# Minibinder variants against an IrrE N-terminal-like protein

The target is an IrrE N-terminal-like domain-containing protein from Oxalobacteraceae.

Target sequence: MDIDHLCGRLREIAVKVFGPPRADWELGKVLIGDFGPCTIYIPDERRIDIQLSPRAENDVMQTVYQLAHEVCHTLHPSRDGASLIADDTSVLNEGISTWFSCVICEQFEFGDIARASTAQTRYAHPMELVAELMMIDRNGVKKLRAYQPFIDRLTPSDFASAGVQVSDDLAYSLTRPFNQ

Starting binder: MVRLKEVSADSPFDLGRFVSREEIEELRADVERVDRASAEERAAQRAAFREYVREVLASGRGTARRFR

Predicted complex (target, then binder):
């Protein structure tokens, strides 16, 4: 299906930007459903499906935005494939996903709408922090993930250990829980 | 028609820092194909996916994470 092809394209790009997916989960189906966007974890198969919200049905900007966001969550899932325990999602994790949506959308004429839409959500600040990180070190997320593959477990001191040279304030902010 | 726009090399949103212009054009083509898919085809897919998701969640085989 065309949406599956787009998902594969976005995942290839995300790998070039952020590094390879963690091996404990496999990417499954992409679908548009009655709620979301979200990931759906299927532990028996160690599979993660992507569900897009109804807003994506007839809105290509929403399709691209939502799919780019959820693709990132399939690279570094909060849920551990071995223990099945979910980490508390970090500002970094949601910031990566939201920043990637904005980057992908920015390539298109609808990118200004995507950024304006983001600015009105609680995802704006995490996205801006990741934008700052990636301007300082375009390999920053790759380095962090090479050091700690479970990105929601990163601490502020892990940044220096991973070779990512950012301010103490930025490292602290990125490692806070997204859900307060 | 899904069109690319120019993104400044100084922008924090410049995908060109990571991938080639050819790869960005391939992305554009994939987005164009999705944009052109018929509304009837999408609606049929959604009905089937809704049933799939309902069964996955109701059976306890899967859990949904992170509503936006």
């Amino acid at each position: 299906m065309d949406i599956d092809h787009l998902c594969g394209r976005l995942r290839e790009i995300a790998v070039k930007v952020f590094g390879p997916p963690r091996a404990d989960w496999e990417l499954g189906k992409v679908l548009i459903g009655d709620f979301g966007p979200c990931t759906i974890y299927i532990p028996d198969e160690r599979r993660i499906d992507i569900q897009l919200s109804p807003r994506a049905e007839n809105d290509v900007m929403q399709t691209v935005y939502q799919l780019a966001h959820e693709v990132c969550h399939t690279l570094h899932p909060s849920r551990d494939g071995a223990s099945l325990i979910a980490d508390d999602t970090s500002v970094l994790n949601e910031g990566i996903s939201t920043w990637f949506s904005c980057v992908i959308c920015e390539q298109f004429e609808f990118g200004d709408i995507a950024r304006a839409s983001t600015a009105q959500t609680r995802y704006a600040h995490p996205m801006e922090l990741v934008a700052e990180l990636m301007m300082i070190d375009r390999n920053g997320v790759k380095k962090l993930r090479a050091y700690q593959p479970f990105i929601d477990r990163l601490t502020p001191s892990d940044f220096a250990s991973a070779g990512v040279q950012v301010s103490d304030d930025l490292a602290y902010s990125l490692t806070r829980p997204f859900n307060q | 028609m899904v069109r690319l726009k120019e993104v400044s090399a100084d922008s924090p949103f410049d995908l060109g820092r990571f991938v080639s212009r050819e790869e960005i054009e391939e992305l554009r083509a994939d987005v164009e194909r999705v944009d052109r898919a018929s509304a009837e085809e999408r609606a049929a897919q959604r009905a089937a996916f809704r049933e799939y998701v309902r069964e996955v969640l109701a059976s306890g085989r899967g859990t949904a994470r992170r509503f936006r």

Every structure and effect described here is a computer prediction, not a measurement.

## Variant 1: Arg17→Gln + Val19→Ile + Arg65→Tyr

Would this variant, if built, bind better than the starting design?

Prediction: Probably not; they would be about even. All three mutations lie in loops. Gln17 loses arginine's hydrogen bond to the target's Met134 backbone, while Ile19 keeps valine's contacts. Tyr65 retains a backbone hydrogen bond to target Thr39 and newly reaches target Ser78 and Leu84. Gains and losses may cancel, and the starting design remains the running best.

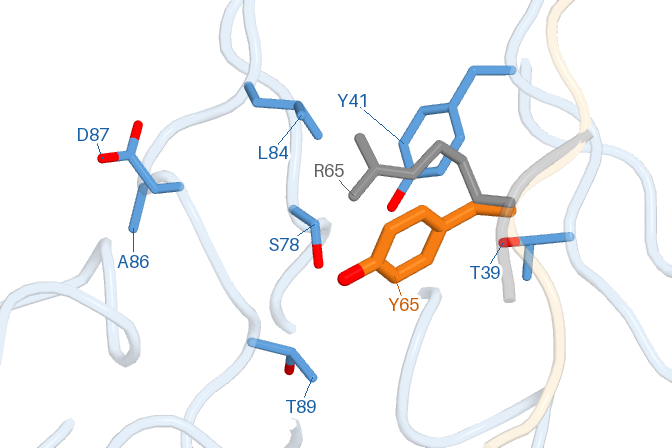
Arg65→Tyr near target Thr39, Tyr41, Ser78 and Leu84, with the old side chain gray, the new one orange and target residues blue. Only one of the repeated predictions is pictured each time, with dashes for its possible hydrogen bonds; a bond that most other predictions lack is treated as absent in the text.

## Variant 2: Leu57→Phe + Ala64→Pro + Phe67→Ile

Would you expect these mutations to loosen the binder's hold?

Prediction: No, they tighten it. On helix 2, Phe57 keeps leucine's contact with target Phe35 and adds target Ile40. In the following loop, Pro64 rests against Phe35, which alanine only grazed, and Ile67 leaves it for target Thr89, Glu94 and Phe178. Fuller hydrophobic packing may explain the gain, though no single mutation can be credited. This becomes the running best.

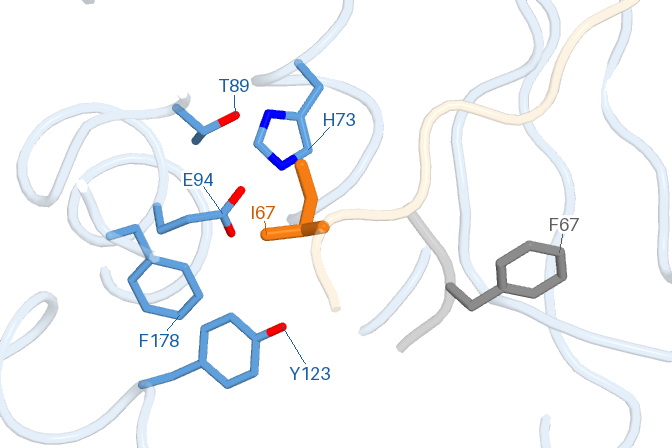
Phe67→Ile near target Thr89, Glu94 and Phe178, with the old binder laid onto the new pose.

## Variant 3: Val53→Lys + Thr63→Ile

What is the likely effect of this pair?

Prediction: Likely a gain in binding. Val53, on helix 2, has no stable target contact in the running best, whereas lysine forms a salt bridge with target Asp34. Ile63 preserves the backbone hydrogen bond to target Tyr41 and adds nonpolar contact with target Pro43. Either could help, and both are carried forward in the new running best.

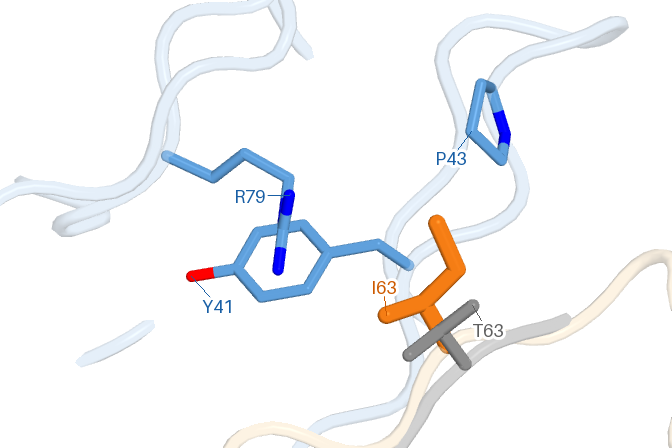
Thr63→Ile beside target Tyr41, Pro43 and Arg79.

## Variant 4: Ser11→Ala + Glu26→Arg

Are these mutations likely to reinforce the interaction?

Prediction: No, they likely undermine it. Position 11 only brushes target Met135, before and after. On helix 1, Glu26's salt bridge with target Arg9 gives way to two positive charges side by side. That repulsion is the more plausible cause, and the pair is dropped.

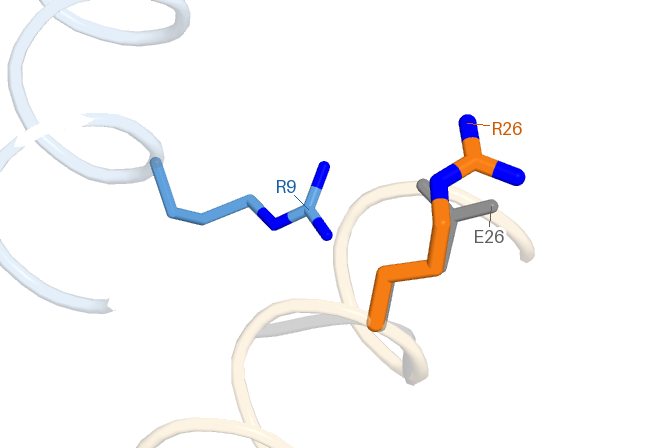
Glu26→Arg beside target Arg9.

## Variant 5: Arg33→Thr + Tyr52→Lys + Ile67→Glu

True or false: compared with the running best, this variant changes binding very little.

Prediction: False; binding deteriorates. Thr33 still touches target Asp2. On helix 2, however, Tyr52 lay against target Lys29 and Leu31 and hydrogen-bonded to target Asp49; lysine gives this up and sits near the like-charged target Arg47. Glu67 loses isoleucine's contacts with target Thr89 and Phe178. Either loss could matter, and none of the mutations is kept.

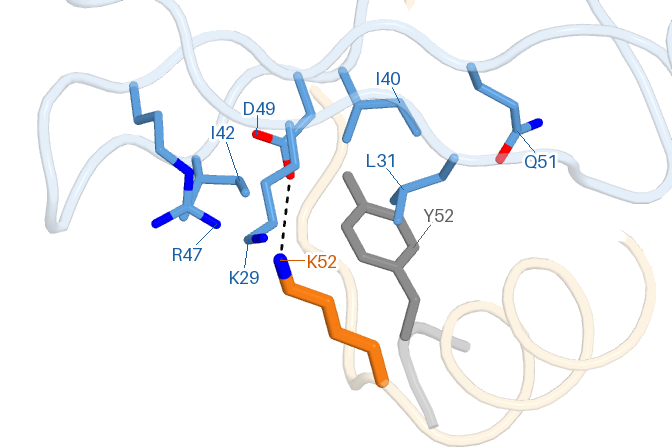
Tyr52→Lys near target Lys29, Leu31, Arg47 and Asp49.

## Variant 6: Pro12→Ala + Arg33→Lys

Should this be considered a gain-of-binding variant?

Prediction: No, binding is about neutral. Ala12 keeps proline's backbone hydrogen bond to target Trp99 and its contact with target Met135. Lys33, on helix 1, meets target Asp2 as arginine did. The running best stands.

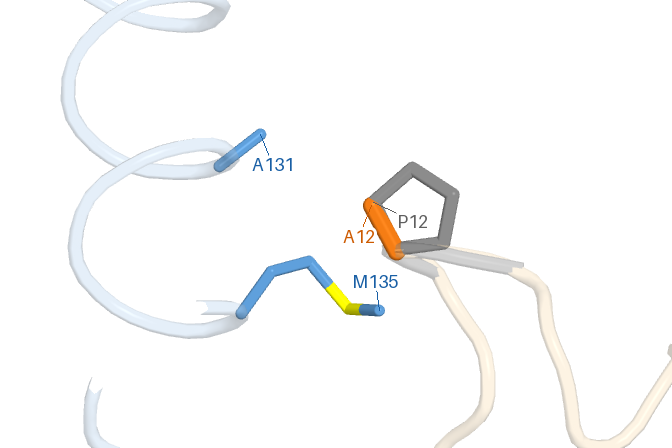
Pro12→Ala beside target Ala131 and Met135.

## Variant 7: Arg46→Glu + Glu55→Thr + Arg61→Lys

If built, would this variant outdo the running best at binding?

Prediction: Probably not; they would be roughly level. Glu46, on helix 2, loses arginine's salt bridge to target Glu57, and Thr55 gives up a faint contact with target Lys29. In the loop, Lys61 loses the bridges to target Asp44 and Glu45 but also escapes the like charge of target Arg47. These bridges may contribute little, perhaps because water competes for them. Nothing is carried forward.

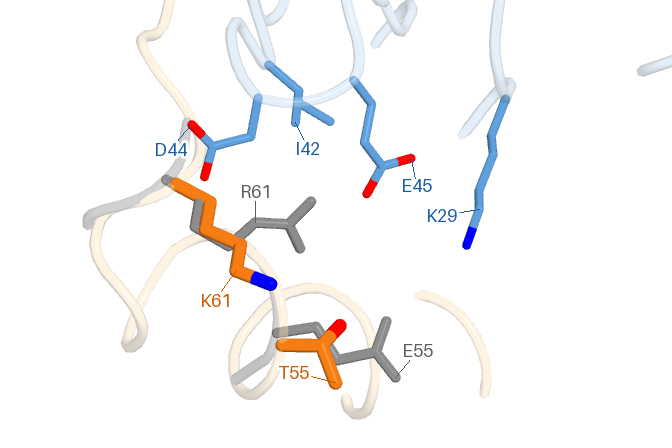
Arg61→Lys and Glu55→Thr near target Lys29, Ile42, Asp44 and Glu45.

## Variant 8: Lys5→Ala + Glu41→Thr + Val56→Ala

Would you expect this trio to weaken the binder's grip?

Prediction: No, the grip is essentially unchanged. Ala5, in the opening loop, loses lysine's salt bridges to target Glu106 and Asp112 but keeps the backbone hydrogen bond to target Gln107. On helix 2, Ala56 largely withdraws from target Ile42, while Thr41 removes a negative charge near target Asp2, possibly offsetting the losses. The running best stays.

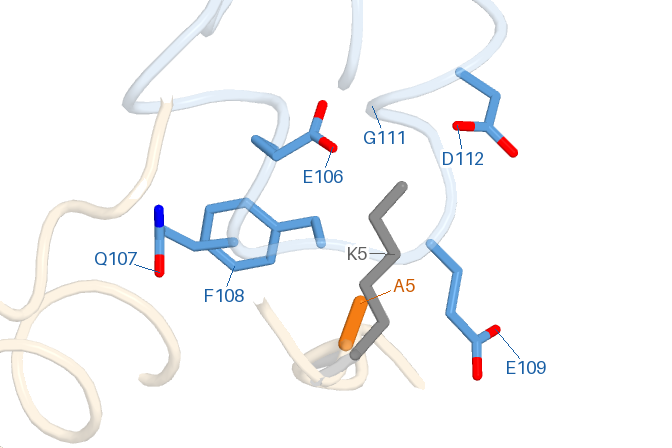
Lys5→Ala near target Glu106, Gln107, Phe108 and Asp112.

## Variant 9: Ser11→Lys + Arg61→Lys

What are these two lysines likely to do?

Prediction: They likely reduce binding. Lys11 presses against target Met135, which serine only skimmed, and Lys61 again loses the bridges to target Asp44 and Glu45. Binder Val2 and Arg3 also lose contact with target Phe108 and Glu109. Since variant 7 tolerated Lys61, suspicion falls on Lys11, though neither is tested alone. Both are discarded.

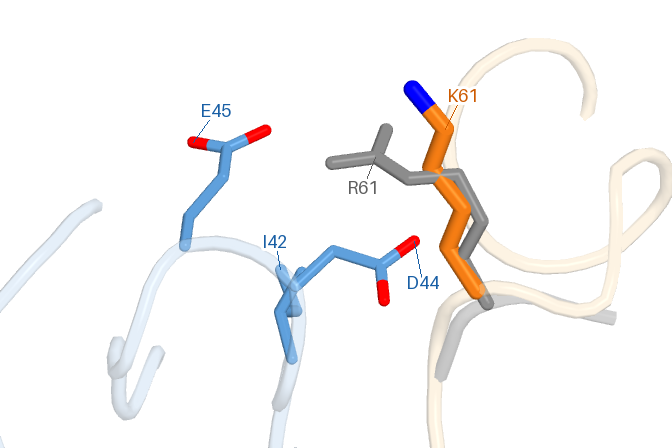
Arg61→Lys near target Ile42, Asp44 and Glu45.

## Variant 10: Phe13→Tyr + Asp14→Asn + Leu15→Lys

Is this set likely to strengthen the interaction?

Prediction: No, it likely weakens it. Tyr13 occupies phenylalanine's site among target Trp99, Cys102, Val103 and Met127, but the backbone hydrogen bond to target Gln107 disappears. Asn14 loses a marginal contact, and Lys15 takes leucine's place against target Val103 and Ile104. Bringing a hydroxyl and a charge onto this largely hydrophobic surface is probably costly. The original loop is retained.

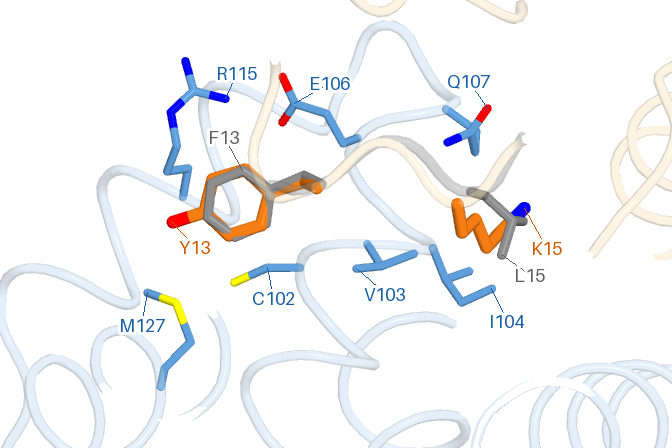
Phe13→Tyr and Leu15→Lys near target Cys102, Val103, Ile104, Gln107 and Met127.

## Variant 11: Phe49→His + Val56→Trp + Ile67→Leu

True or false: this variant binds much like the running best.

Prediction: False; binding declines. On helix 2, the smaller, more polar His49 keeps target Leu31, Ile32 and Gly33 but loses target Asp34 and Gln51. Trp56 touches only target Ile42, as valine did, and neighboring binder Phe57 loses target Phe35 and Ile40, which suggests crowding. Leu67 trades target Thr89 and Phe178 for Tyr41. All three are set aside.

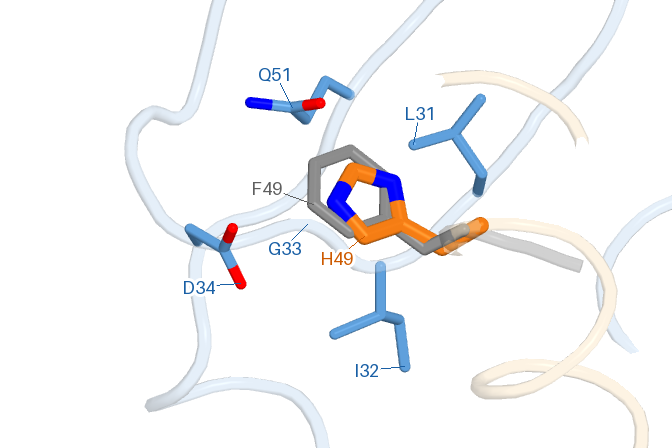
Phe49→His near target Leu31, Ile32, Gly33, Asp34 and Gln51.

## Variant 12: Glu41→Gln + Glu55→Lys

Does this pair count as a gain-of-binding variant?

Prediction: No, binding is about the same. Gln41 replaces a like-charge pairing with a hydrogen bond to target Asp2, and Lys55 makes no lasting target contact where glutamate made only a slight one. The contacts do not explain why the new bond brings no benefit. The running best is unchanged.

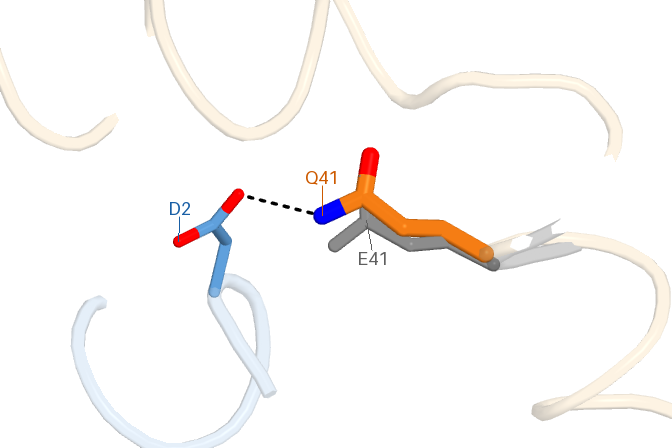
Glu41→Gln beside target Asp2.

## Variant 13: Arg33→Leu + Ile67→Val

Assuming this variant were built, would it beat the running best at binding?

Prediction: Probably not; they would be about even. Leu33 still touches target Asp2, suggesting that this position needs no positive charge. Val67, branched like isoleucine but shorter, loses target Thr89 yet keeps Phe178, which may be the more useful contact. Neither is adopted.

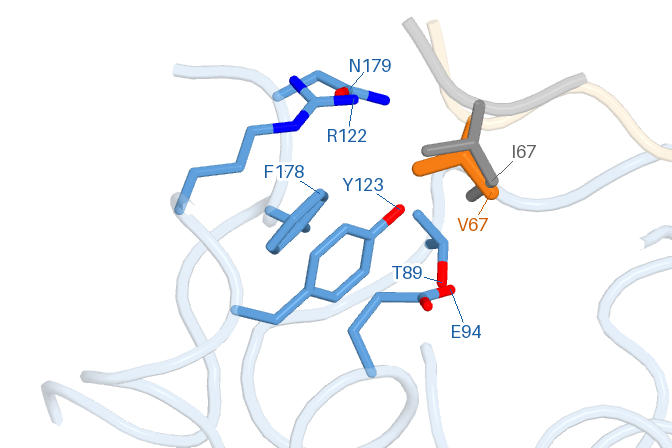
Ile67→Val near target Thr89, Glu94 and Phe178.

## Variant 14: Arg33→His + Asp35→Met + Lys53→Tyr

Would you expect these mutations to loosen the hold on the target?

Prediction: Yes, it loosens greatly. On helix 1, His33 scarcely reaches target Asp2, and Met35 touches target Val60 as aspartate did. Tyr53 abandons the salt bridge with target Asp34 to lie against target Leu31 and Ile40 and hydrogen-bond to Asp49. Binder Arg3, Val19 and Leu27 also lose contacts, so the bulkier residues may unsettle the wider fit. No single cause is isolated, and the variant is dropped.

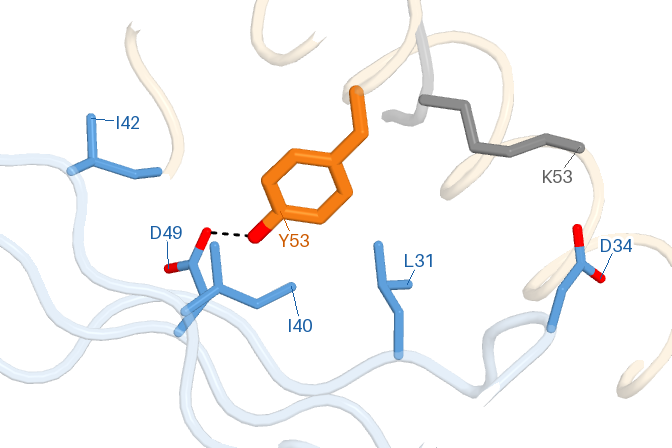
Lys53→Tyr near target Leu31, Asp34, Ile40 and Asp49.

## Variant 15: Asp35→Asn + Arg42→His

What is the likely effect of these two mutations?

Prediction: Likely no real change. Asn35 keeps the contact with target Val60. On helix 2, His42 exchanges arginine's hydrogen bond to the target's Glu57 backbone for one to target Asn58, apparently an even trade. The running best stands.

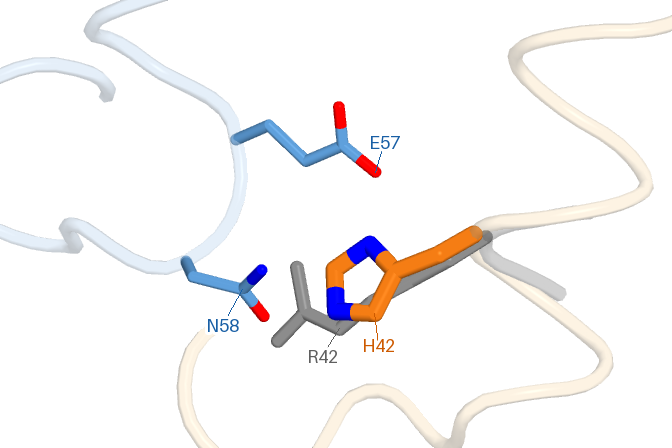
Arg42→His beside target Glu57 and Asn58.

## The final design

The overall best is variant 3, carrying Val53→Lys + Leu57→Phe + Thr63→Ile + Ala64→Pro + Phe67→Ile. It is predicted to bind far better than the starting design, and its interface is modelled with confidence.

Final binder: MVRLKEVSADSPFDLGRFVSREEIEELRADVERVDRASAEERAAQRAAFREYKREVFASGRGIPRRIR

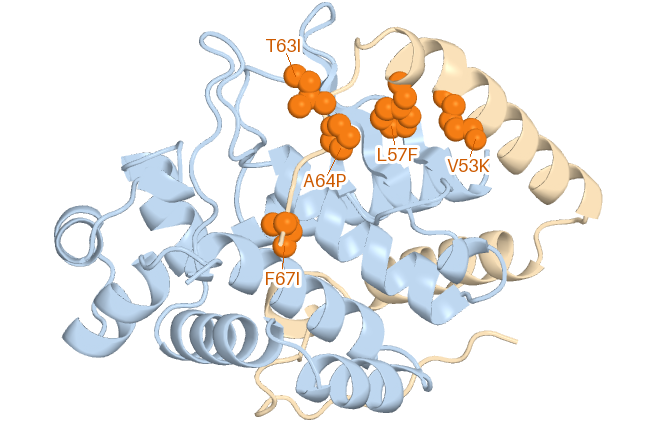
The final complex, with the target pale blue, the binder pale orange and side chains that differ from the start as orange spheres.

## What this target wants

The predictions favor hydrophobic coverage in two regions. In the first, binder Phe13 and Leu15 cover the surface around target Trp99, Val103 and Ile104, with the untested Phe18, Leu27 and Val31 extending the contact. In the second, aromatic residues at binder positions 49, 52 and 57 meet target Leu31, Phe35 and Ile40. The loop that follows appears to suit Ile63, Pro64 and isoleucine or valine at 67, against target Phe178, with backbone hydrogen bonds to target Thr39 and Tyr41.

Among charges, the predictions favor an acid at binder position 26, facing target Arg9, and lysine at 53, facing target Asp34. The salt bridges from positions 5, 46 and 61 look more dispensable, and position 33 accepts lysine or leucine.

They argue against more polar residues at 13, 15 or 49, charges at 52 or 67, a positive charge beside target Arg9, bulky rings at 53 or 56, and possibly replacing Ser11. Because mutations always come in groups here, each of these preferences is an inference.